User: What surface does this minibinder cover on its target, a Staphylococcus pathogenicity island protein?

Target: MLDLKNKITKYISTNNGTSFVEIENIFEENNYEYNGNVAFCNRENTNIIFWTGWKQEAINIMVELLNDKKIVMEPCELLIYLVDGKRLKLPILNKPSDAKELCWLPVSFKIKGV

Starting binder: QLPEKYTLEIIDSSLGKDGGWVLAKINRPPELIDRVRKYKTERQKAAYARMAKLARQGKIEETKKLLNEFLAEEAQ

Predicted structure:
Amino acid sequence: MLDLKNKITKYISTNNGTSFVEIENIFEENNYEYNGNVAFCNRENTNIIFWTGWKQEAINIMVELLNDKKIVMEPCELLIYLVDGKRLKLPILNKPSDAKELCWLPVSFKIKGV
Amino acid sequence: QLPEKYTLEIIDSSLGKDGGWVLAKINRPPELIDRVRKYKTERQKAAYARMAKLARQGKIEETKKLLNEFLAEEAQ
């Protein structure tokens, strides 16, 4: 678990704008089973989903990195996900909004500012 | 196509109190994930790889220009 956190942080440090799909590749390369039914959502409007399809323990890895201020999550271009080969089948946002139905806001990770 | 209904059950709202997120269980998460294979040829693969590299470098305008050119070629 700590070894995965370090590998993810190292990858993000050299790949600004890392997607959830790239992190899935890290999980797969390390034989870590991440599949589940947890969604990572905007607190102020839970209609806005950042990603899903992971188990809680897997999402908690990213939450710990965010809470420890090691990484930052920000909206990103959909193109990143199209190249990485996965997307959510939901209406797509490019910024937080007052969405009235489930939608996807694509996000990426970078190292907390320096 | 929109699914008929998805339900969310908040499972941990304390983790993102200061960070702007929450965790929820969602029914049918496999149905939400689409494996996108946008390219069938080596030319298409190379074009997308170049666009992803540029996007990660923050060259969003150049990336959009290449995507528009690529999509115009694909429409022929």
């Amino acid at each position: 678990m700590l070894d995965l956190k370090n590998k993810i942080t190292k990858y993000i440090s050299t790949n600004n704008g890392t997607s959830f799909v790239e992190i899935e590749n890290i999980f797969e390369e390390n034989n870590y089973e991440y599949n589940g039914n947890v969604a990572f959502c905007n607190r102020e409007n839970t209609n806005i989903i950042f990603w899903t399809g992971w188990k809680q323990e897997a999402i908690n890895i990213m939450v710990e990195l965010l809470n420890d201020k090691k990484i930052v999550m920000e909206p990103c271009e959909l193109l990143i996900y199209l190249v990485d080969g996965k997307r959510l089948k939901l209406p797509i946002l490019n910024k937080p909004s007052d969405a009235k139905e489930l939608c996807w806001l694509p996000v990426s990770f970078k190292i907390k500012g320096v | 196509q929109l699914p008929e209904k998805y339900t969310l059950e908040i499972i941990d709202s304390s983790l993102g109190k200061d960070g702007g997120w929450v965790l929820a269980k969602i029914n049918r998460p496999p149905e939400l994930i689409d494996r996108v294979r946008k390219y069938k040829t080596e030319r298409q693969k190379a074009a997308y790889a170049r666009m992803a590299k540029l996007a990660r470098q923050g060259k969003i305008e150049e990336t959009k220009k290449l995507l528009n050119e690529f999509l115009a070629e694909e429409a022929q």

Model: It covers two strand edges, around target Asn37 to Arg43 and Gly85 to Lys89, and the neighboring helices bearing Val63 and Val83. All structures and outcomes here are computed predictions, not laboratory measurements. Each trial makes substitutions in the template, meaning the best binder so far.

User: Is Ala24→Tyr + Lys38→Tyr an improvement over the starting design?

Model: No, it is a predicted step backward. Binder Ala24 pairs its backbone with target Ala39, while binder Lys38 has no steady partner. The variant cannot be placed reliably, so crowding by the ring at position 24 is only a guess.

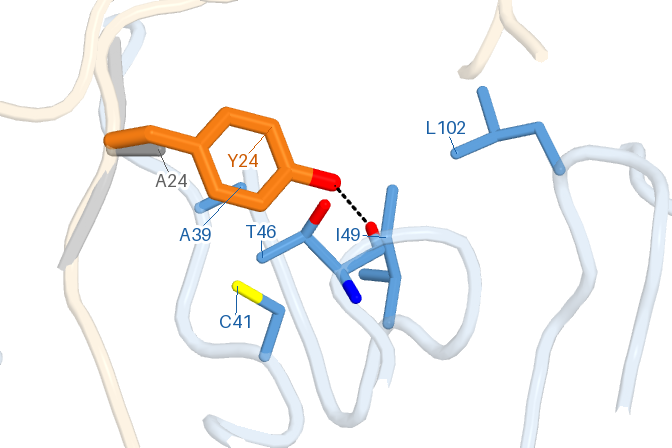
Ala24→Tyr near target Ala39, Cys41 and Ile49, with the old side chain gray, the new one orange and target residues blue. Only one of the repeated predictions is pictured each time, with dashes for its possible hydrogen bonds; the text counts only contacts that most of the models share.

User: With Pro3→Ser + Asp34→Glu, should we expect the binder to improve?

Model: Yes, improvement is expected, and this becomes the template. Binder Ser3 meets target Glu101 and Leu102, where proline has no stable contact. Binder Glu34 keeps the backbone bond to target Arg87 and now lies against it as well as Lys89. A longer acidic side chain may suit these basic neighbors, though either substitution could be responsible.

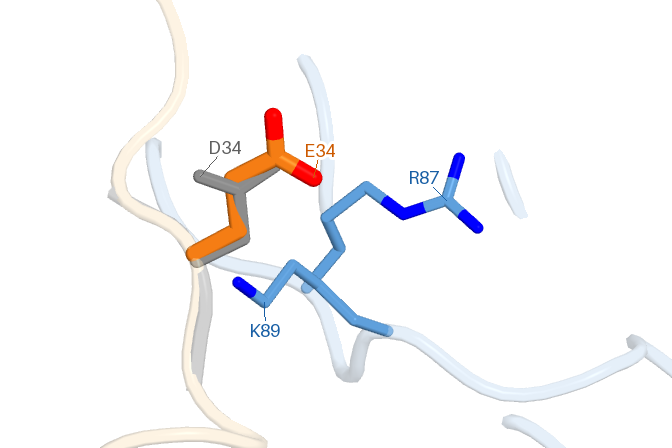
Asp34→Glu beside target Arg87 and Lys89.

User: Does Trp21→Tyr + Val36→Met lose affinity?

Model: No, predicted affinity is preserved, and the template stays. Binder Tyr21 gives up target Phe50 but still touches Phe40, Leu66 and Met73. Binder Met36 reproduces valine's contacts, including the backbone bond to target Gly85.

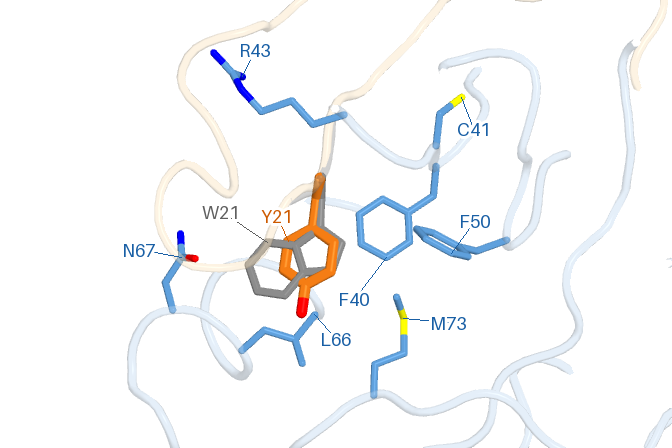
Trp21→Tyr among target Phe40, Phe50, Leu66 and Met73.

User: Is Tyr48→Gln an improvement over the template?

Model: Yes, a large predicted improvement, and it is carried forward. Tyrosine only grazes target Leu82 and Val83, whereas glutamine hydrogen-bonds to target Asp84. Binder Arg37 and Tyr39 also gain bonds to the nearby target backbone, although binder Arg56 loses its salt bridge to that aspartate. The slimmer amide probably lets this region settle into better hydrogen bonding.

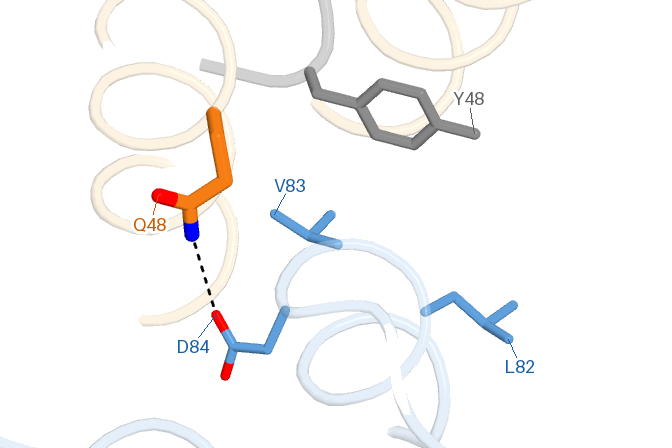
Tyr48→Gln beside target Leu82, Val83 and Asp84.

User: Should we expect Leu15→Lys + Arg37→Ile to help?

Model: No, expect no meaningful change. Binder position 15 leaves target Val63, and its backbone bond moves from target Arg43 to Asn67. Binder Ile37 loses arginine's bond to target Leu82 but keeps the backbone pairing with Gly85, which needs no particular side chain.

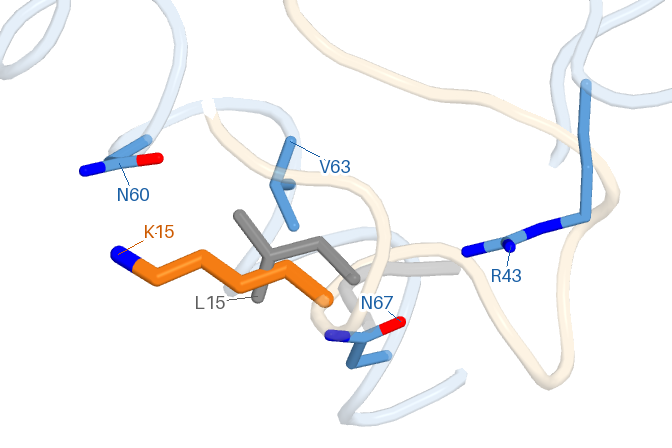
Leu15→Lys near target Arg43, Val63 and Asn67.

User: Does Trp21→Phe + Pro30→Glu + Leu67→Tyr lose affinity?

Model: No, it gains predicted affinity and becomes the template. Binder Phe21, on the second strand, retains target Phe40 and Leu66 and adds Val63. On the binder's second helix, Tyr67 rests against target Leu79, Leu82 and Val83, which leucine only brushes. Binder position 30 has no steady partner either way. Both rings plausibly fit their hydrophobic patches better, but neither is tested alone.

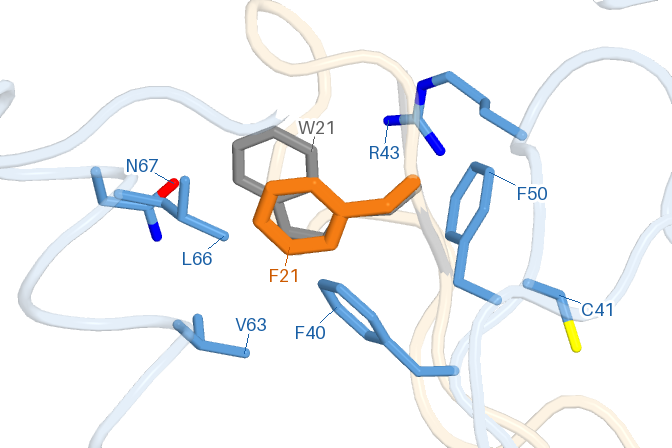
Trp21→Phe among target Phe40, Val63 and Leu66.

User: Is Leu15→Ala + Lys25→Arg an improvement?

Model: No, it is predicted to be on par. Binder Ala15 makes a backbone bond to target Asn67, and binder Arg25 turns a glancing contact with target Asn37 into a hydrogen bond. Packing lost at binder Leu2 and Ile11 may offset these additions.

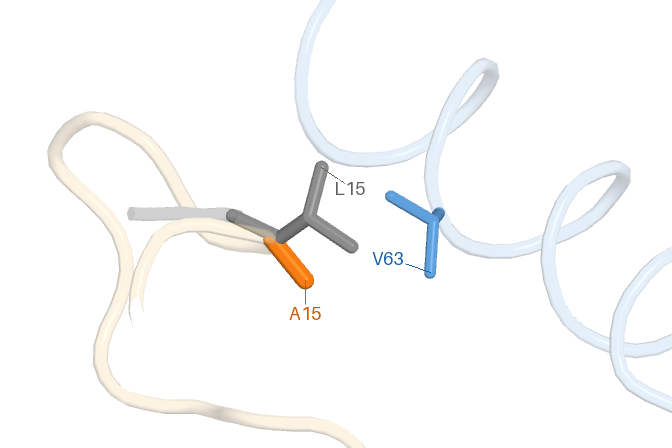
Leu15→Ala beside target Val63.

User: If we introduce Leu8→Arg + Phe21→Tyr, should the binder improve?

Model: No, expect a decline. Binder Leu8, on the first strand, sits against target Leu102, while arginine leaves it and merely skims Glu74 and Pro75. Binder Leu2 and Tyr6 lose that leucine too. Since binder Tyr21 keeps phenylalanine's partners, the disrupted hydrophobic cluster is the likelier cause.

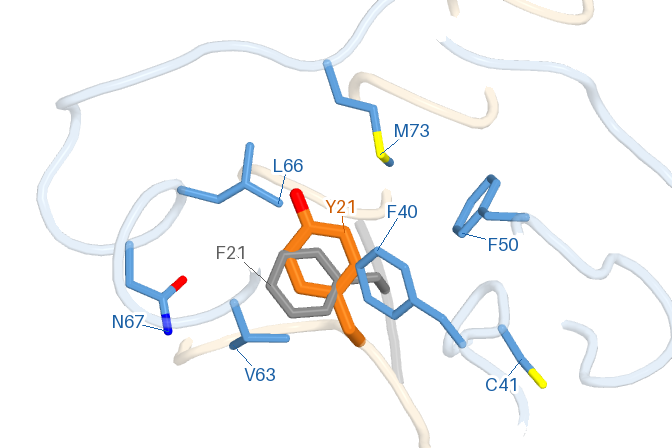
Phe21→Tyr among target Phe40, Val63 and Leu66.

User: Does Leu23→Phe + Tyr39→Gln lose affinity?

Model: Yes, predicted affinity falls sharply. Binder Leu23 nestles among target Val38, Phe40, Ile59 and Val63, and the bulkier phenylalanine trades Val38 for Gln56. Binder Gln39 loses both tyrosine's packing and its hydrogen bond to the backbone of target Val83. Either change could be costly.

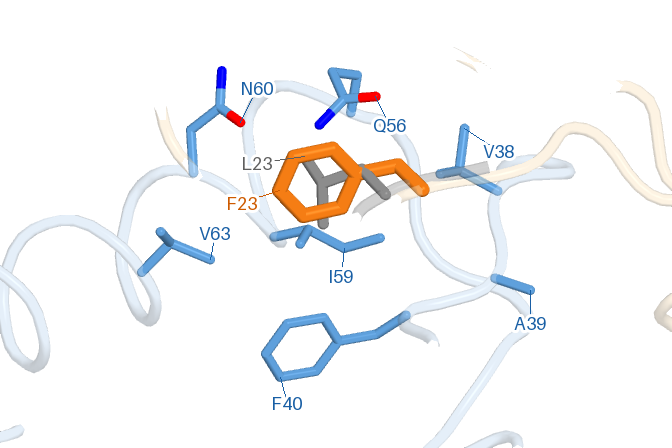
Leu23→Phe among target Val38, Phe40, Gln56 and Ile59.

User: Is Leu23→Thr + Ile33→His an improvement?

Model: No, the prediction is a step backward. Binder Thr23 hydrogen-bonds to target Gln56 but no longer reaches Phe40 or Val63. Binder His33 makes closer contacts than isoleucine, including a bond to the backbone of target Thr52. The new polar contacts apparently fail to replace leucine's hydrophobic packing, though the two effects are not separated.

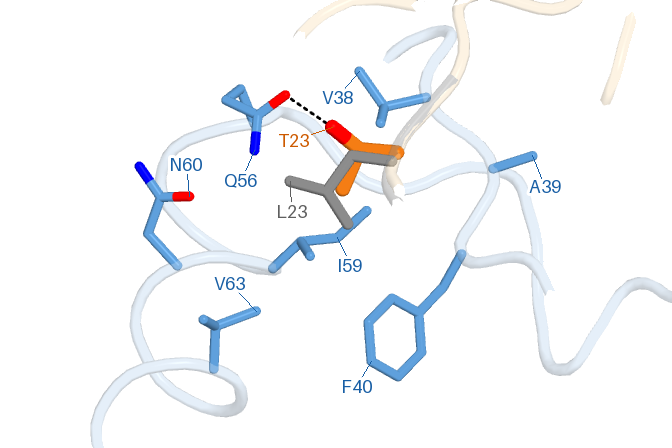
Leu23→Thr among target Phe40, Gln56, Ile59 and Val63.

User: Should we expect a gain from Gly16→Ser + Lys25→Ser + Leu32→Asp?

Model: No, expect a steep decline. Binder Ser16 adds a backbone bond to target Arg43, and binder position 25 remains marginal. Binder Asp32 keeps its backbone pairing with target Lys89 but loses Leu90. Putting a charge beside that hydrophobic side chain is a plausible, unproven cause.

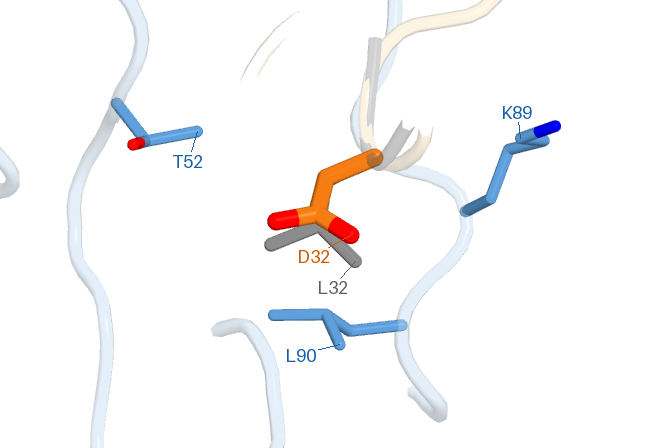
Leu32→Asp near target Thr52, Lys89 and Leu90.

User: Does Leu15→Val + Ala24→Arg + Ile26→His lose affinity?

Model: Yes, a great deal of predicted affinity is lost, and the binder shifts position. Its residues 24 and 26 lose their backbone bonds to target Ala39 and Asn37, while its residue 15 stays peripheral. Both bulky replacements for binder Ala24 accompany declines, suggesting limited room there, although neither comes alone.

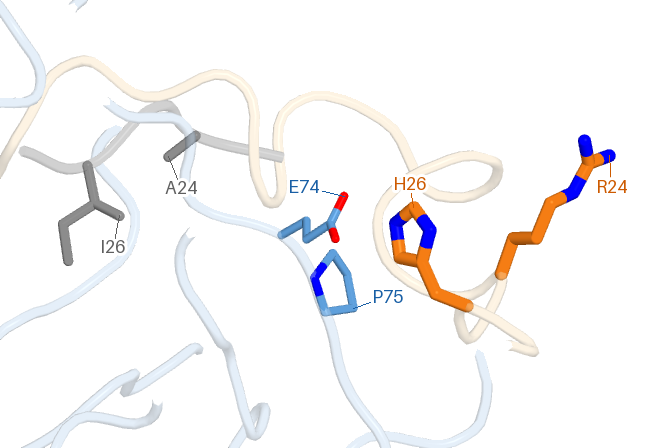
Ala24→Arg + Ile26→His near target Glu74 and Pro75, with the old binder laid onto the new pose.

User: Is Val22→Gly an improvement?

Model: No, it is a large predicted step backward, with no dependable placement on the target. Binder Val22 pairs its backbone with target Cys41 and leans on both Cys41 and Arg43. Glycine has no side chain to pack and favors strands much less, so it probably loosens this pairing.

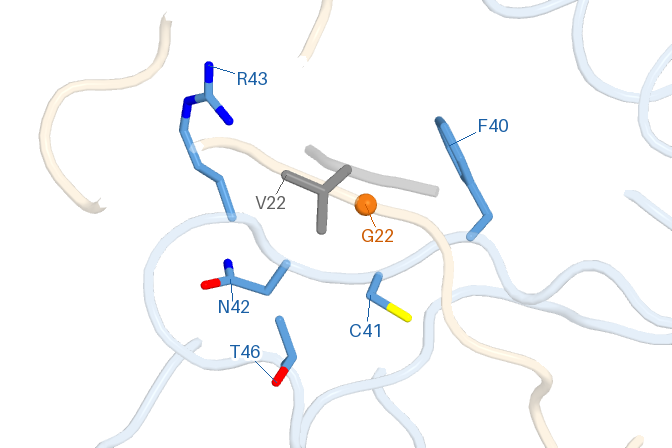
Val22→Gly near target Cys41 and Arg43, with the variant laid onto the earlier design's pose.

User: If we introduce Arg37→Tyr + Ala52→Gln, should binding improve?

Model: Yes, improvement is expected, and this is the new template. On the binder's first helix, Gln52 hydrogen-bonds to target Asp84, which alanine scarcely reaches. Binder Gln48 switches to the backbone of target Val83 and Asp84, and binder Tyr37 keeps the pairing with target Gly85. The extended polar network may explain the gain, but tyrosine could contribute.

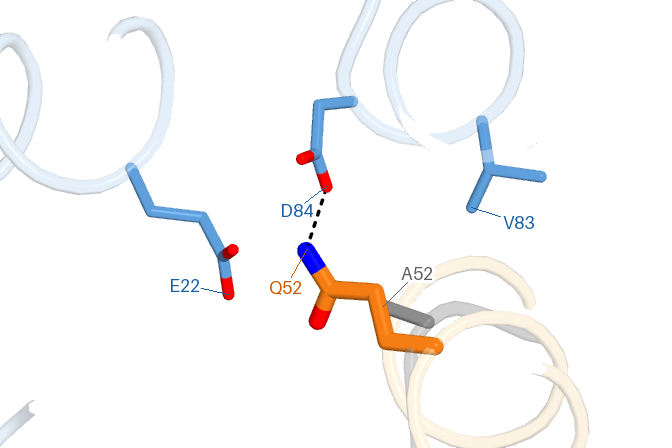
Ala52→Gln near target Glu22, Val83 and Asp84.

User: Does Gln1→Lys lose affinity?

Model: No, modelled affinity holds. Either residue at the binder's tip touches target Glu101, and lysine forms no salt bridge despite the opposite charges.

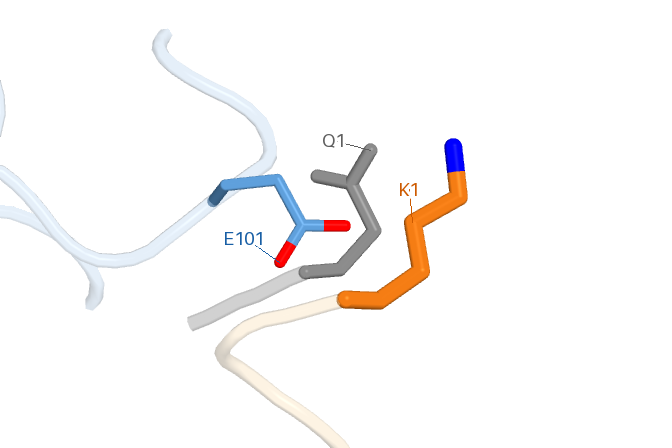
Gln1→Lys beside target Glu101.

User: Is Ser3→Ala + Gln48→Tyr + Gln52→Lys an improvement?

Model: No, it is computed to be on par. Binder Ala3 gives up a faint contact with target Glu101. Binder Tyr48 replaces glutamine's backbone bonds with packing and a hydrogen bond to target Asp84, while binder Lys52 forms salt bridges with target Glu22 and Asp84. This looks like another way to satisfy the acidic patch, so tyrosine's value at position 48 may depend on its neighbors.

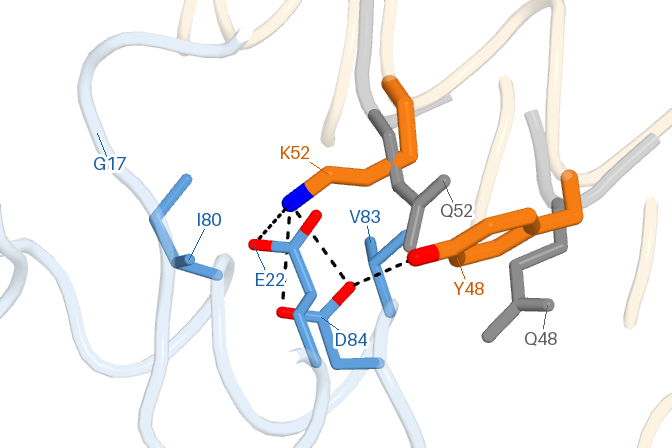
Gln52→Lys + Gln48→Tyr near target Glu22, Val83 and Asp84.

User: Which design is best overall?

Model: The design carrying Pro3→Ser + Trp21→Phe + Pro30→Glu + Asp34→Glu + Arg37→Tyr + Tyr48→Gln + Ala52→Gln + Leu67→Tyr is predicted to be far better than the start, with a confidently modelled interface.

Final binder: QLSEKYTLEIIDSSLGKDGGFVLAKINRPEELIERVYKYKTERQKAAQARMQKLARQGKIEETKKLYNEFLAEEAQ

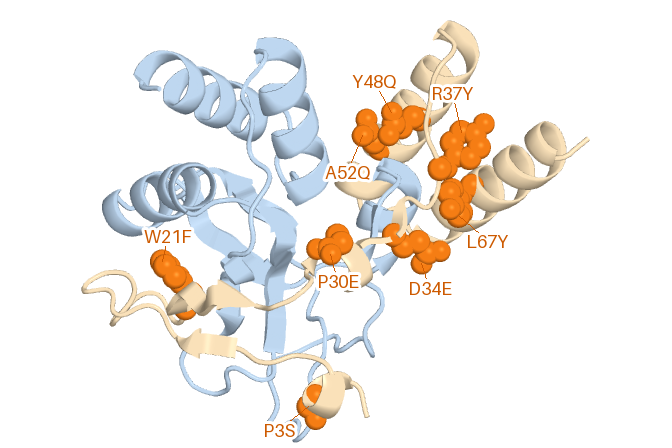
The final complex, with the target pale blue, the binder pale orange and side chains that differ from the start as orange spheres.

User: What does this target want from a binder?

Model: The predictions favor backbone pairing along both target edges, through binder positions 20, 22, 24 and 26 on one and 32, 34, 36 and 37 on the other. They favor hydrophobic side chains of the right size on the binder: phenylalanine at 21, valine at 22, alanine at 24, and leucines at 8, 23 and 32, with Tyr39 and Tyr67 covering target Val83.

Around target Asp84, they favor hydrogen-bond donors at binder positions 48 and 52, with Tyr48→Gln the one gain traced to a single substitution. Binder positions 1 and 37 appear tolerant.

The clearest thing to avoid is glycine at binder position 22. Combined substitutions also argue, less directly, against bulk at 24, charge at 8 or 32, and a larger or more polar residue at 23.